Binder variants against YafK

The target is the L,D-TPase catalytic domain of the putative L,D-transpeptidase YafK from Escherichia coli.

Target sequence: VYIQIFKEERTLDLYVKMGEQYQLLDSYKICKYSGGLGPKQRQGDFKSPEGFYSVQRNQLKPDSRYYKAINIGFPNAYDRAHGYEGKYLMIHGDCVSIGCYAMTNQGIDEIFQFVTGALVFGQPSVQVSIY

Starting binder: QRDRAWRIFDRLFRQALAAHRAGDRAALQAVIDEAERQVRAAKRPKSRNKLQFLLELIKNLTLENLEKYTRAVEA

In silico complex, binder last:
């Protein structure tokens, strides 16, 4: 399972690897994200931040105040090498929240189930690419 | 409406987990057979892919995977 987030399009695309090729499972609309205000932010938000993050089982939050949440592991090694700190980047439910990538509760239900299945299935981590 | 494949996925996955916890191989096989029927019946590509992913998950259940899933999805 592999996640691509496109900030400008406000989409989260969920892929699964079937054999040697990734197949699109579904595309989910992002209700709200904090990075969309990015050009005016002083810290860490660019037009198109390059970011590769990894989700392991311990990053799943099925009992979140935002319904369900997946911590994507900000800062990654690249972010730390560049001095970025202290900011959680999450995919979560409750569409109107102030979280980083807020989805509908139905959307996060599906995303959470597929990510959990992949990690339980023996996939060591789920990669998240943010553009 | 868009959630029909998701509802089928969720129901069958829970049934497979229950069968696995009970050690009921016949019940688990019945869930696998039903999942295969649902894959064949799915007309939308996205629905078929979701149900195919379900099928792979339930065929590969182990005690370890069950414990990991339980911690990850249940509050």

All structures and binding outcomes here are computed predictions rather than measurements.

Q: Binder W6 touches target D109, E110 and Q113, while binder K68 lies against target R57 and V120. What does W6M/K68E do?

A: Predicted affinity is higher, and this variant becomes the incumbent, the design that further edits build on. M6 meets target E110 and F114, and E68 forms a salt bridge with target R57. Pairing opposite charges plausibly helps, although neither edit is tested alone.

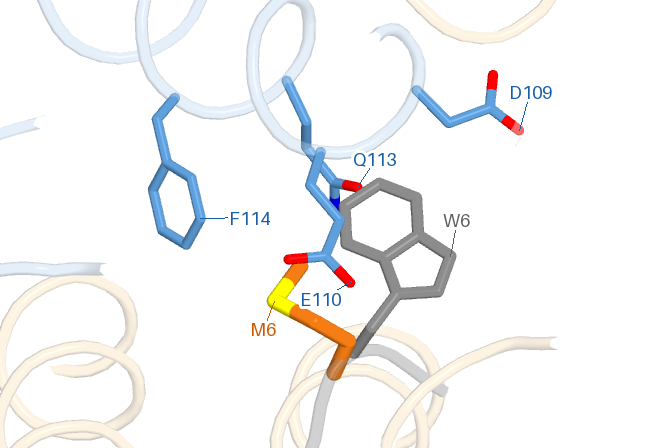
W6M beside target D109, E110, Q113 and F114, with the old side chain gray, the new one orange and target residues blue. Each close-up shows one of several predicted models, with close polar atoms joined by dashes; the description keeps to bonds found in a majority of the models.

Q: Binder F9 rests on target F114, and binder A72 only grazes target P62, F112 and T116. How does F9M/A72L fare?

A: It outperforms the incumbent in silico, and both edits are kept. M9 still reaches target F114, while L72 settles against target P62 and T116. Leucine's fuller packing may contribute, and the pair comes out ahead despite losing binder E68's salt bridge.

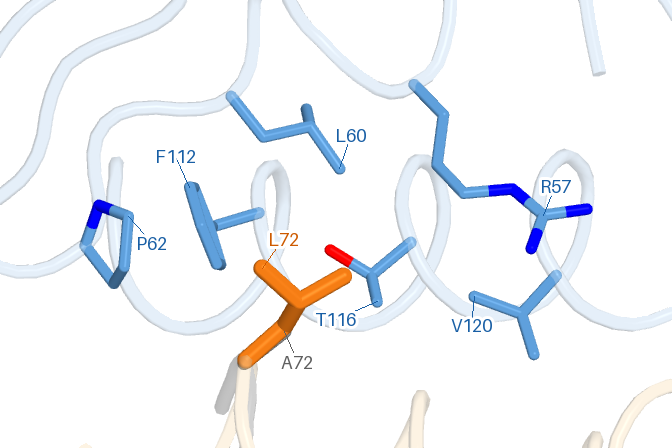
A72L near target P62, F112 and T116.

Q: Binder N65 contacts target V120 and F121. Binder Y69 hydrogen-bonds to target Q113 and covers T116, G117 and F121 on the same helix. What follows from N65Y/Y69L?

A: Predicted affinity is far lower, so the incumbent stays. The binder cannot be placed reliably, leaving no new contacts to explain the drop.

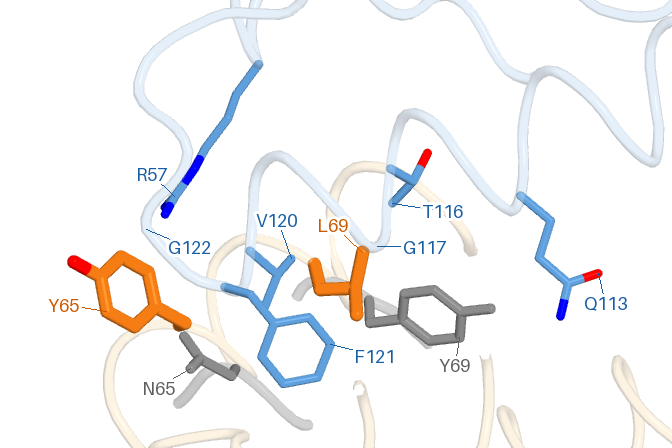
N65Y/Y69L with target Q113, T116, G117, V120 and F121.

Q: Binder F13, in helix 1, and L61, in a loop, both touch target F121. What happens with F13R/L61G?

A: The pair is predicted to improve binding and is carried forward. R13 has no stable target contact, and G61 only brushes target F121. Binder L66 now meets that ring, while binder N65 and Y69 hydrogen-bond to the target backbone at V120 and Q113, respectively. The edits may let helix 4 seat more favorably.

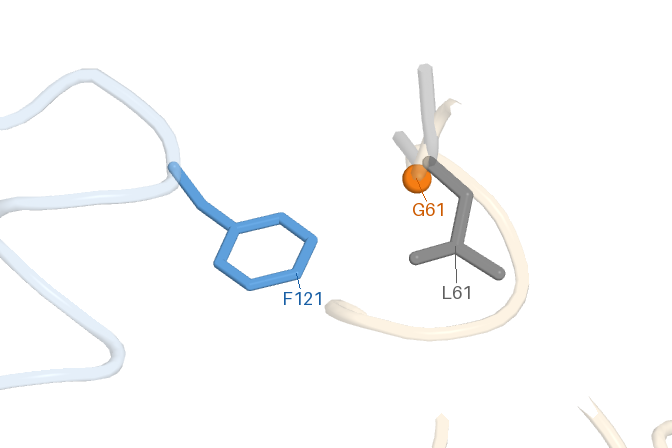
L61G beside target F121.

Q: The binder's C-terminal A75 sits against target P62. What is the effect of A75Q?

A: Predicted affinity is about the same, and the edit is not kept. Q75 also touches target P62, and its amide apparently finds no useful partner.

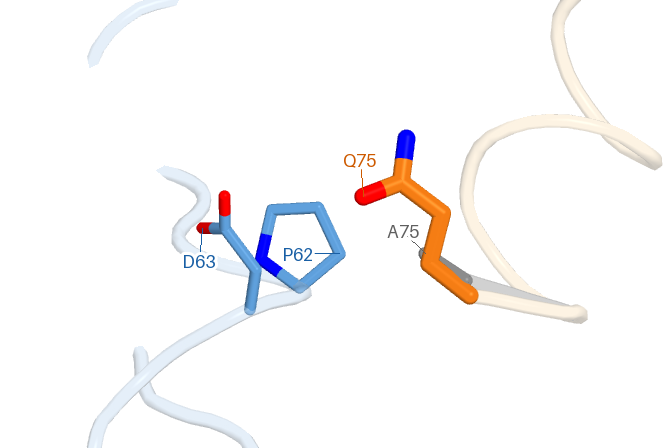
A75Q near target P62 and D63.

Q: Binder Q1 hydrogen-bonds through its backbone to target Q106, and binder N49, in helix 3, touches target M18. How does Q1K/N49W compare?

A: It underperforms in silico and is set aside. K1 retains the backbone bond, and W49 reaches target M18 and Q23, but binder N65 loses its bond to target V120. The bulky indole may shift the binder, though the edits cannot be separated.

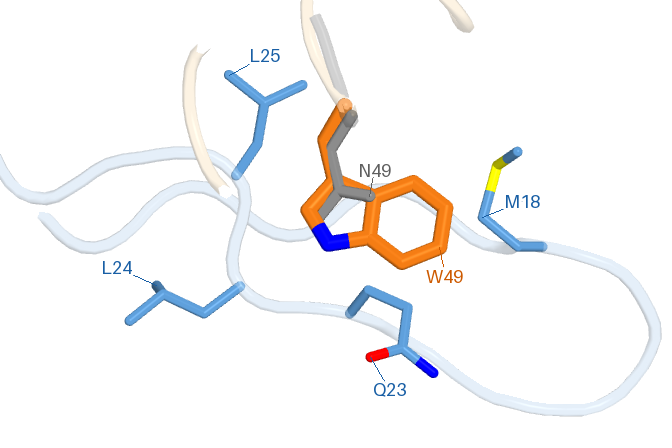
N49W among target M18, Q23, L24 and L25.

Q: In helix 1, binder M6 contacts target E110, Q113 and F114, and binder M9 also meets F114. What about M6Y/M9Y?

A: Binding is expected to be essentially unchanged, so the methionines stay. Y6 hydrogen-bonds to the backbone of target D109 and touches E110 and Q113, while Y9 lies against target Q113 and F114. This patch seems to accept both flexible and aromatic side chains.

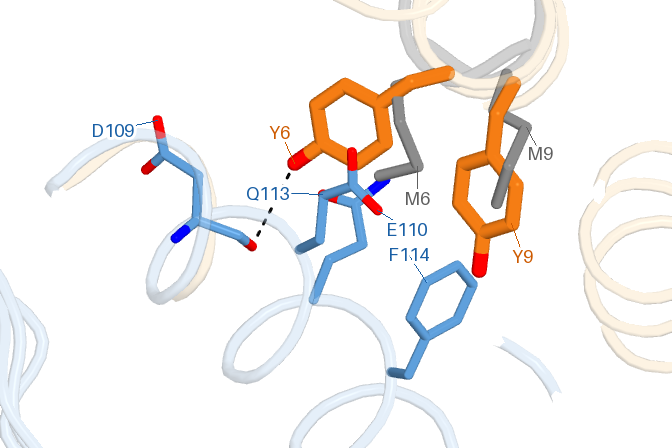
M6Y/M9Y facing target D109, E110, Q113 and F114.

Q: Binder N49 touches target M18. Its neighbor K50 lies along target L25, D26 and F114 and forms salt bridges with D26 and E110. What does N49Y/K50L bring?

A: It is expected to reduce affinity greatly, and the incumbent stands. Y49 spreads over target V16, K17, M18, L25 and F114, hydrogen-bonding to the K17 backbone, but L50 keeps only target F114. The added packing probably cannot replace the lost salt bridges.

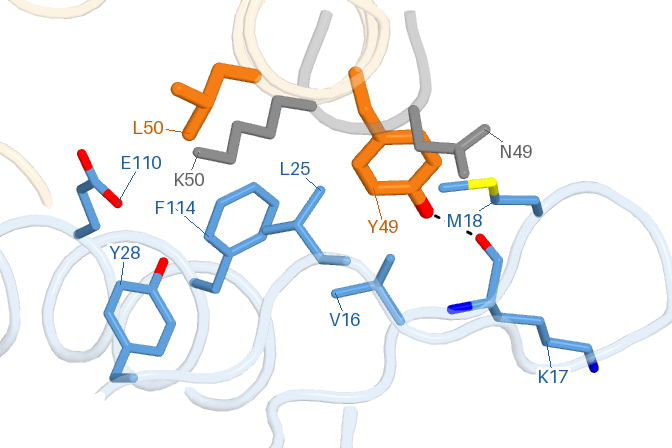
N49Y/K50L with target K17, M18, L25, E110 and F114.

Q: Binder G61 skims target F121, while binder Y69 bonds to the backbone of target Q113 and covers Q113, T116, G117 and F121. Where does G61Y/Y69E land?

A: Predicted affinity is much lower, and neither edit is kept. Y61 reaches target F121, but E69 touches only target V120 and F121 and lacks the backbone bond. A carboxylate likely suits this uncharged surface poorly, though G61Y may share the blame.

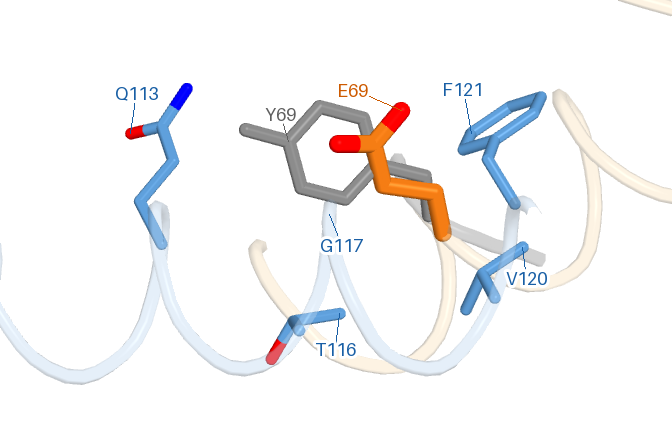
Y69E beside target Q113, T116, G117, V120 and F121.

Q: Binder K50 bridges target D26 and E110, and binder Y69 lies along the target helix from Q113 to F121. What comes of K50L/Y69Q?

A: The variant underperforms by a wide margin in silico and is dropped. Q69 hydrogen-bonds to target T116 and the Q113 backbone but misses F121. L50 again lacks the salt bridges, and binder M6 and M9 leave target F114. Losing the charge, the ring or both could be responsible.

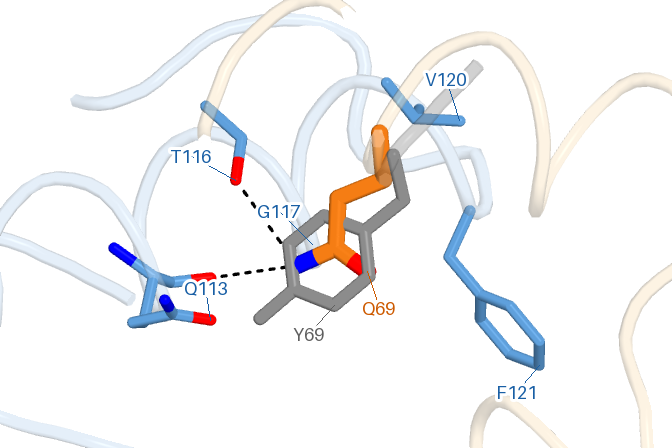
Y69Q near target Q113, T116, G117 and F121.

Q: Binder Q1 has its backbone bond to target Q106, and binder N49 meets target M18. How does Q1Y/N49Y do?

A: It is predicted to impair binding, so the incumbent remains. Y1 hardly reaches target Q106, Y49 contacts target M18 and Q23, and binder Q52 loses M18. Every variant with a large ring at position 49 has fallen behind, suggesting a poor fit, although each carries another edit.

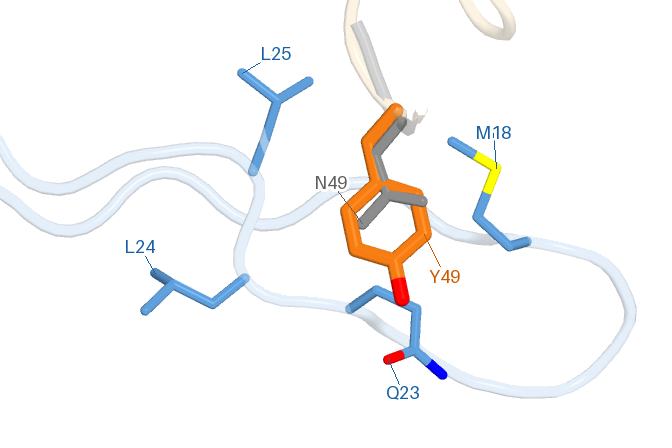
N49Y among target M18, Q23, L24 and L25.

Q: Binder Y69 spans target Q113, T116, G117 and F121. What does Y69V do alone?

A: Predicted affinity is probably lower, and tyrosine stays. V69 touches only target V120 and F121, without the bond to the Q113 backbone. Valine has no hydroxyl and seems too short to cover the same stretch.

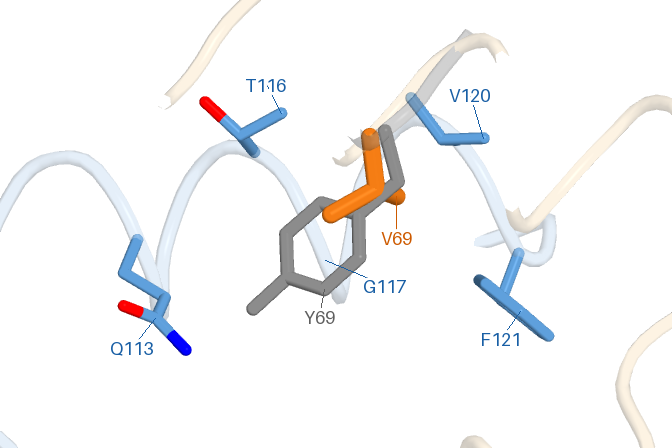
Y69V with target Q113, T116, G117, V120 and F121.

Q: Binder Q1 bonds to target Q106, and binder K46 forms a salt bridge with target D26. What is the result of Q1N/K46I?

A: It performs about equally in silico and is not adopted. N1 makes no lasting contact, while I46 rests against target L25 and D26. Either the lost polar interactions matter little, or new contacts offset them, including a hydrogen bond from binder R2 to the backbone of target S27.

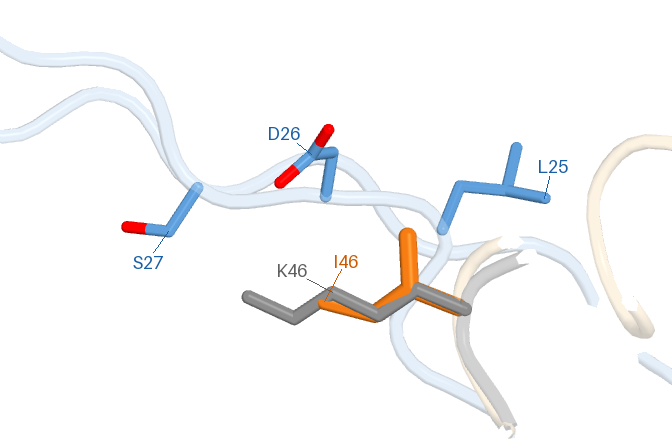
K46I beside target L25, D26 and S27.

Q: In helix 3, binder Q52 touches target M18, and binder L57 sits against target G117 and F121. How does Q52L/L57F fare?

A: The pair is expected to reduce affinity and is discarded. Both new side chains keep the same partners, so their contacts do not explain the result. Binder N65 loses its bond to the target V120 backbone, perhaps reflecting a small shift.

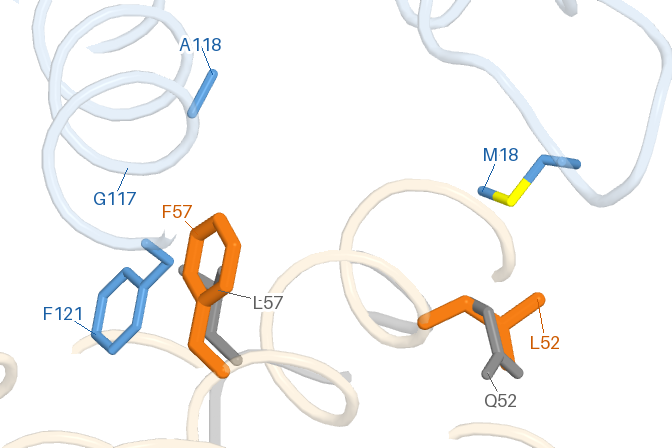
Q52L/L57F with target M18, G117, A118 and F121.

Q: Binder L66, in helix 4, leans on target F121. What happens with L66F?

A: Predicted affinity is slightly higher, and the variant becomes the incumbent. F66 meets the same target residue, and contact between aromatic rings may account for the small gain.

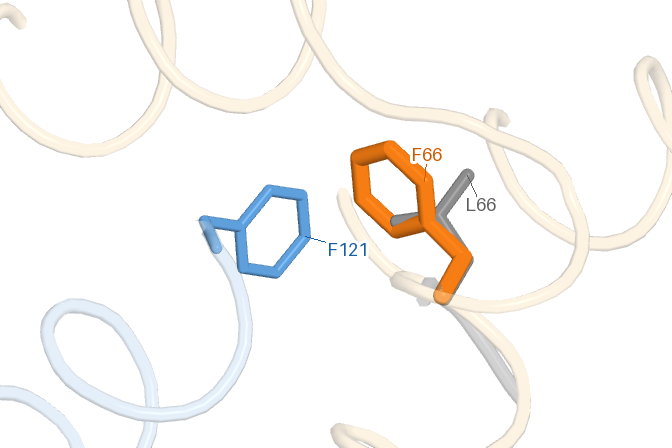
L66F next to target F121.

The best design overall carries W6M/F9M/F13R/L61G/L66F/K68E/A72L. It far outperforms the start in silico, and its interface is modelled with moderate confidence.

Final binder: QRDRAMRIMDRLRRQALAAHRAGDRAALQAVIDEAERQVRAAKRPKSRNKLQFLLELIKNGTLENFEEYTRLVEA

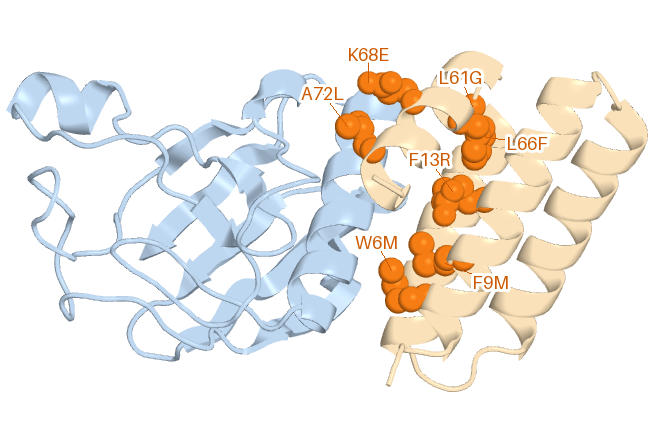
The final complex, with the target pale blue, the binder pale orange and side chains that differ from the start as orange spheres.

The predictions favor a binder that covers the target helix from E110 to F121 with mostly nonpolar side chains. Binder M6 and M9 meet target F114, with tyrosines doing about as well. Binder F53, never varied, contacts target V1, V16, F114 and G117. Binder L57 and F66 lie against target F121, and binder L72 against target T116. Tyrosine appears preferred at binder position 69, where it combines broad packing with a hydrogen bond to the target Q113 backbone. Around this core, the favored designs have complementary charges: binder K50 for target D26 and E110, and binder E68 for target R57.

The predictions argue against leucine at binder position 50, smaller or acidic residues at 69, large rings at 49, and Q52L/L57F. Most of that evidence comes from paired edits, so blame for any single position remains an inference.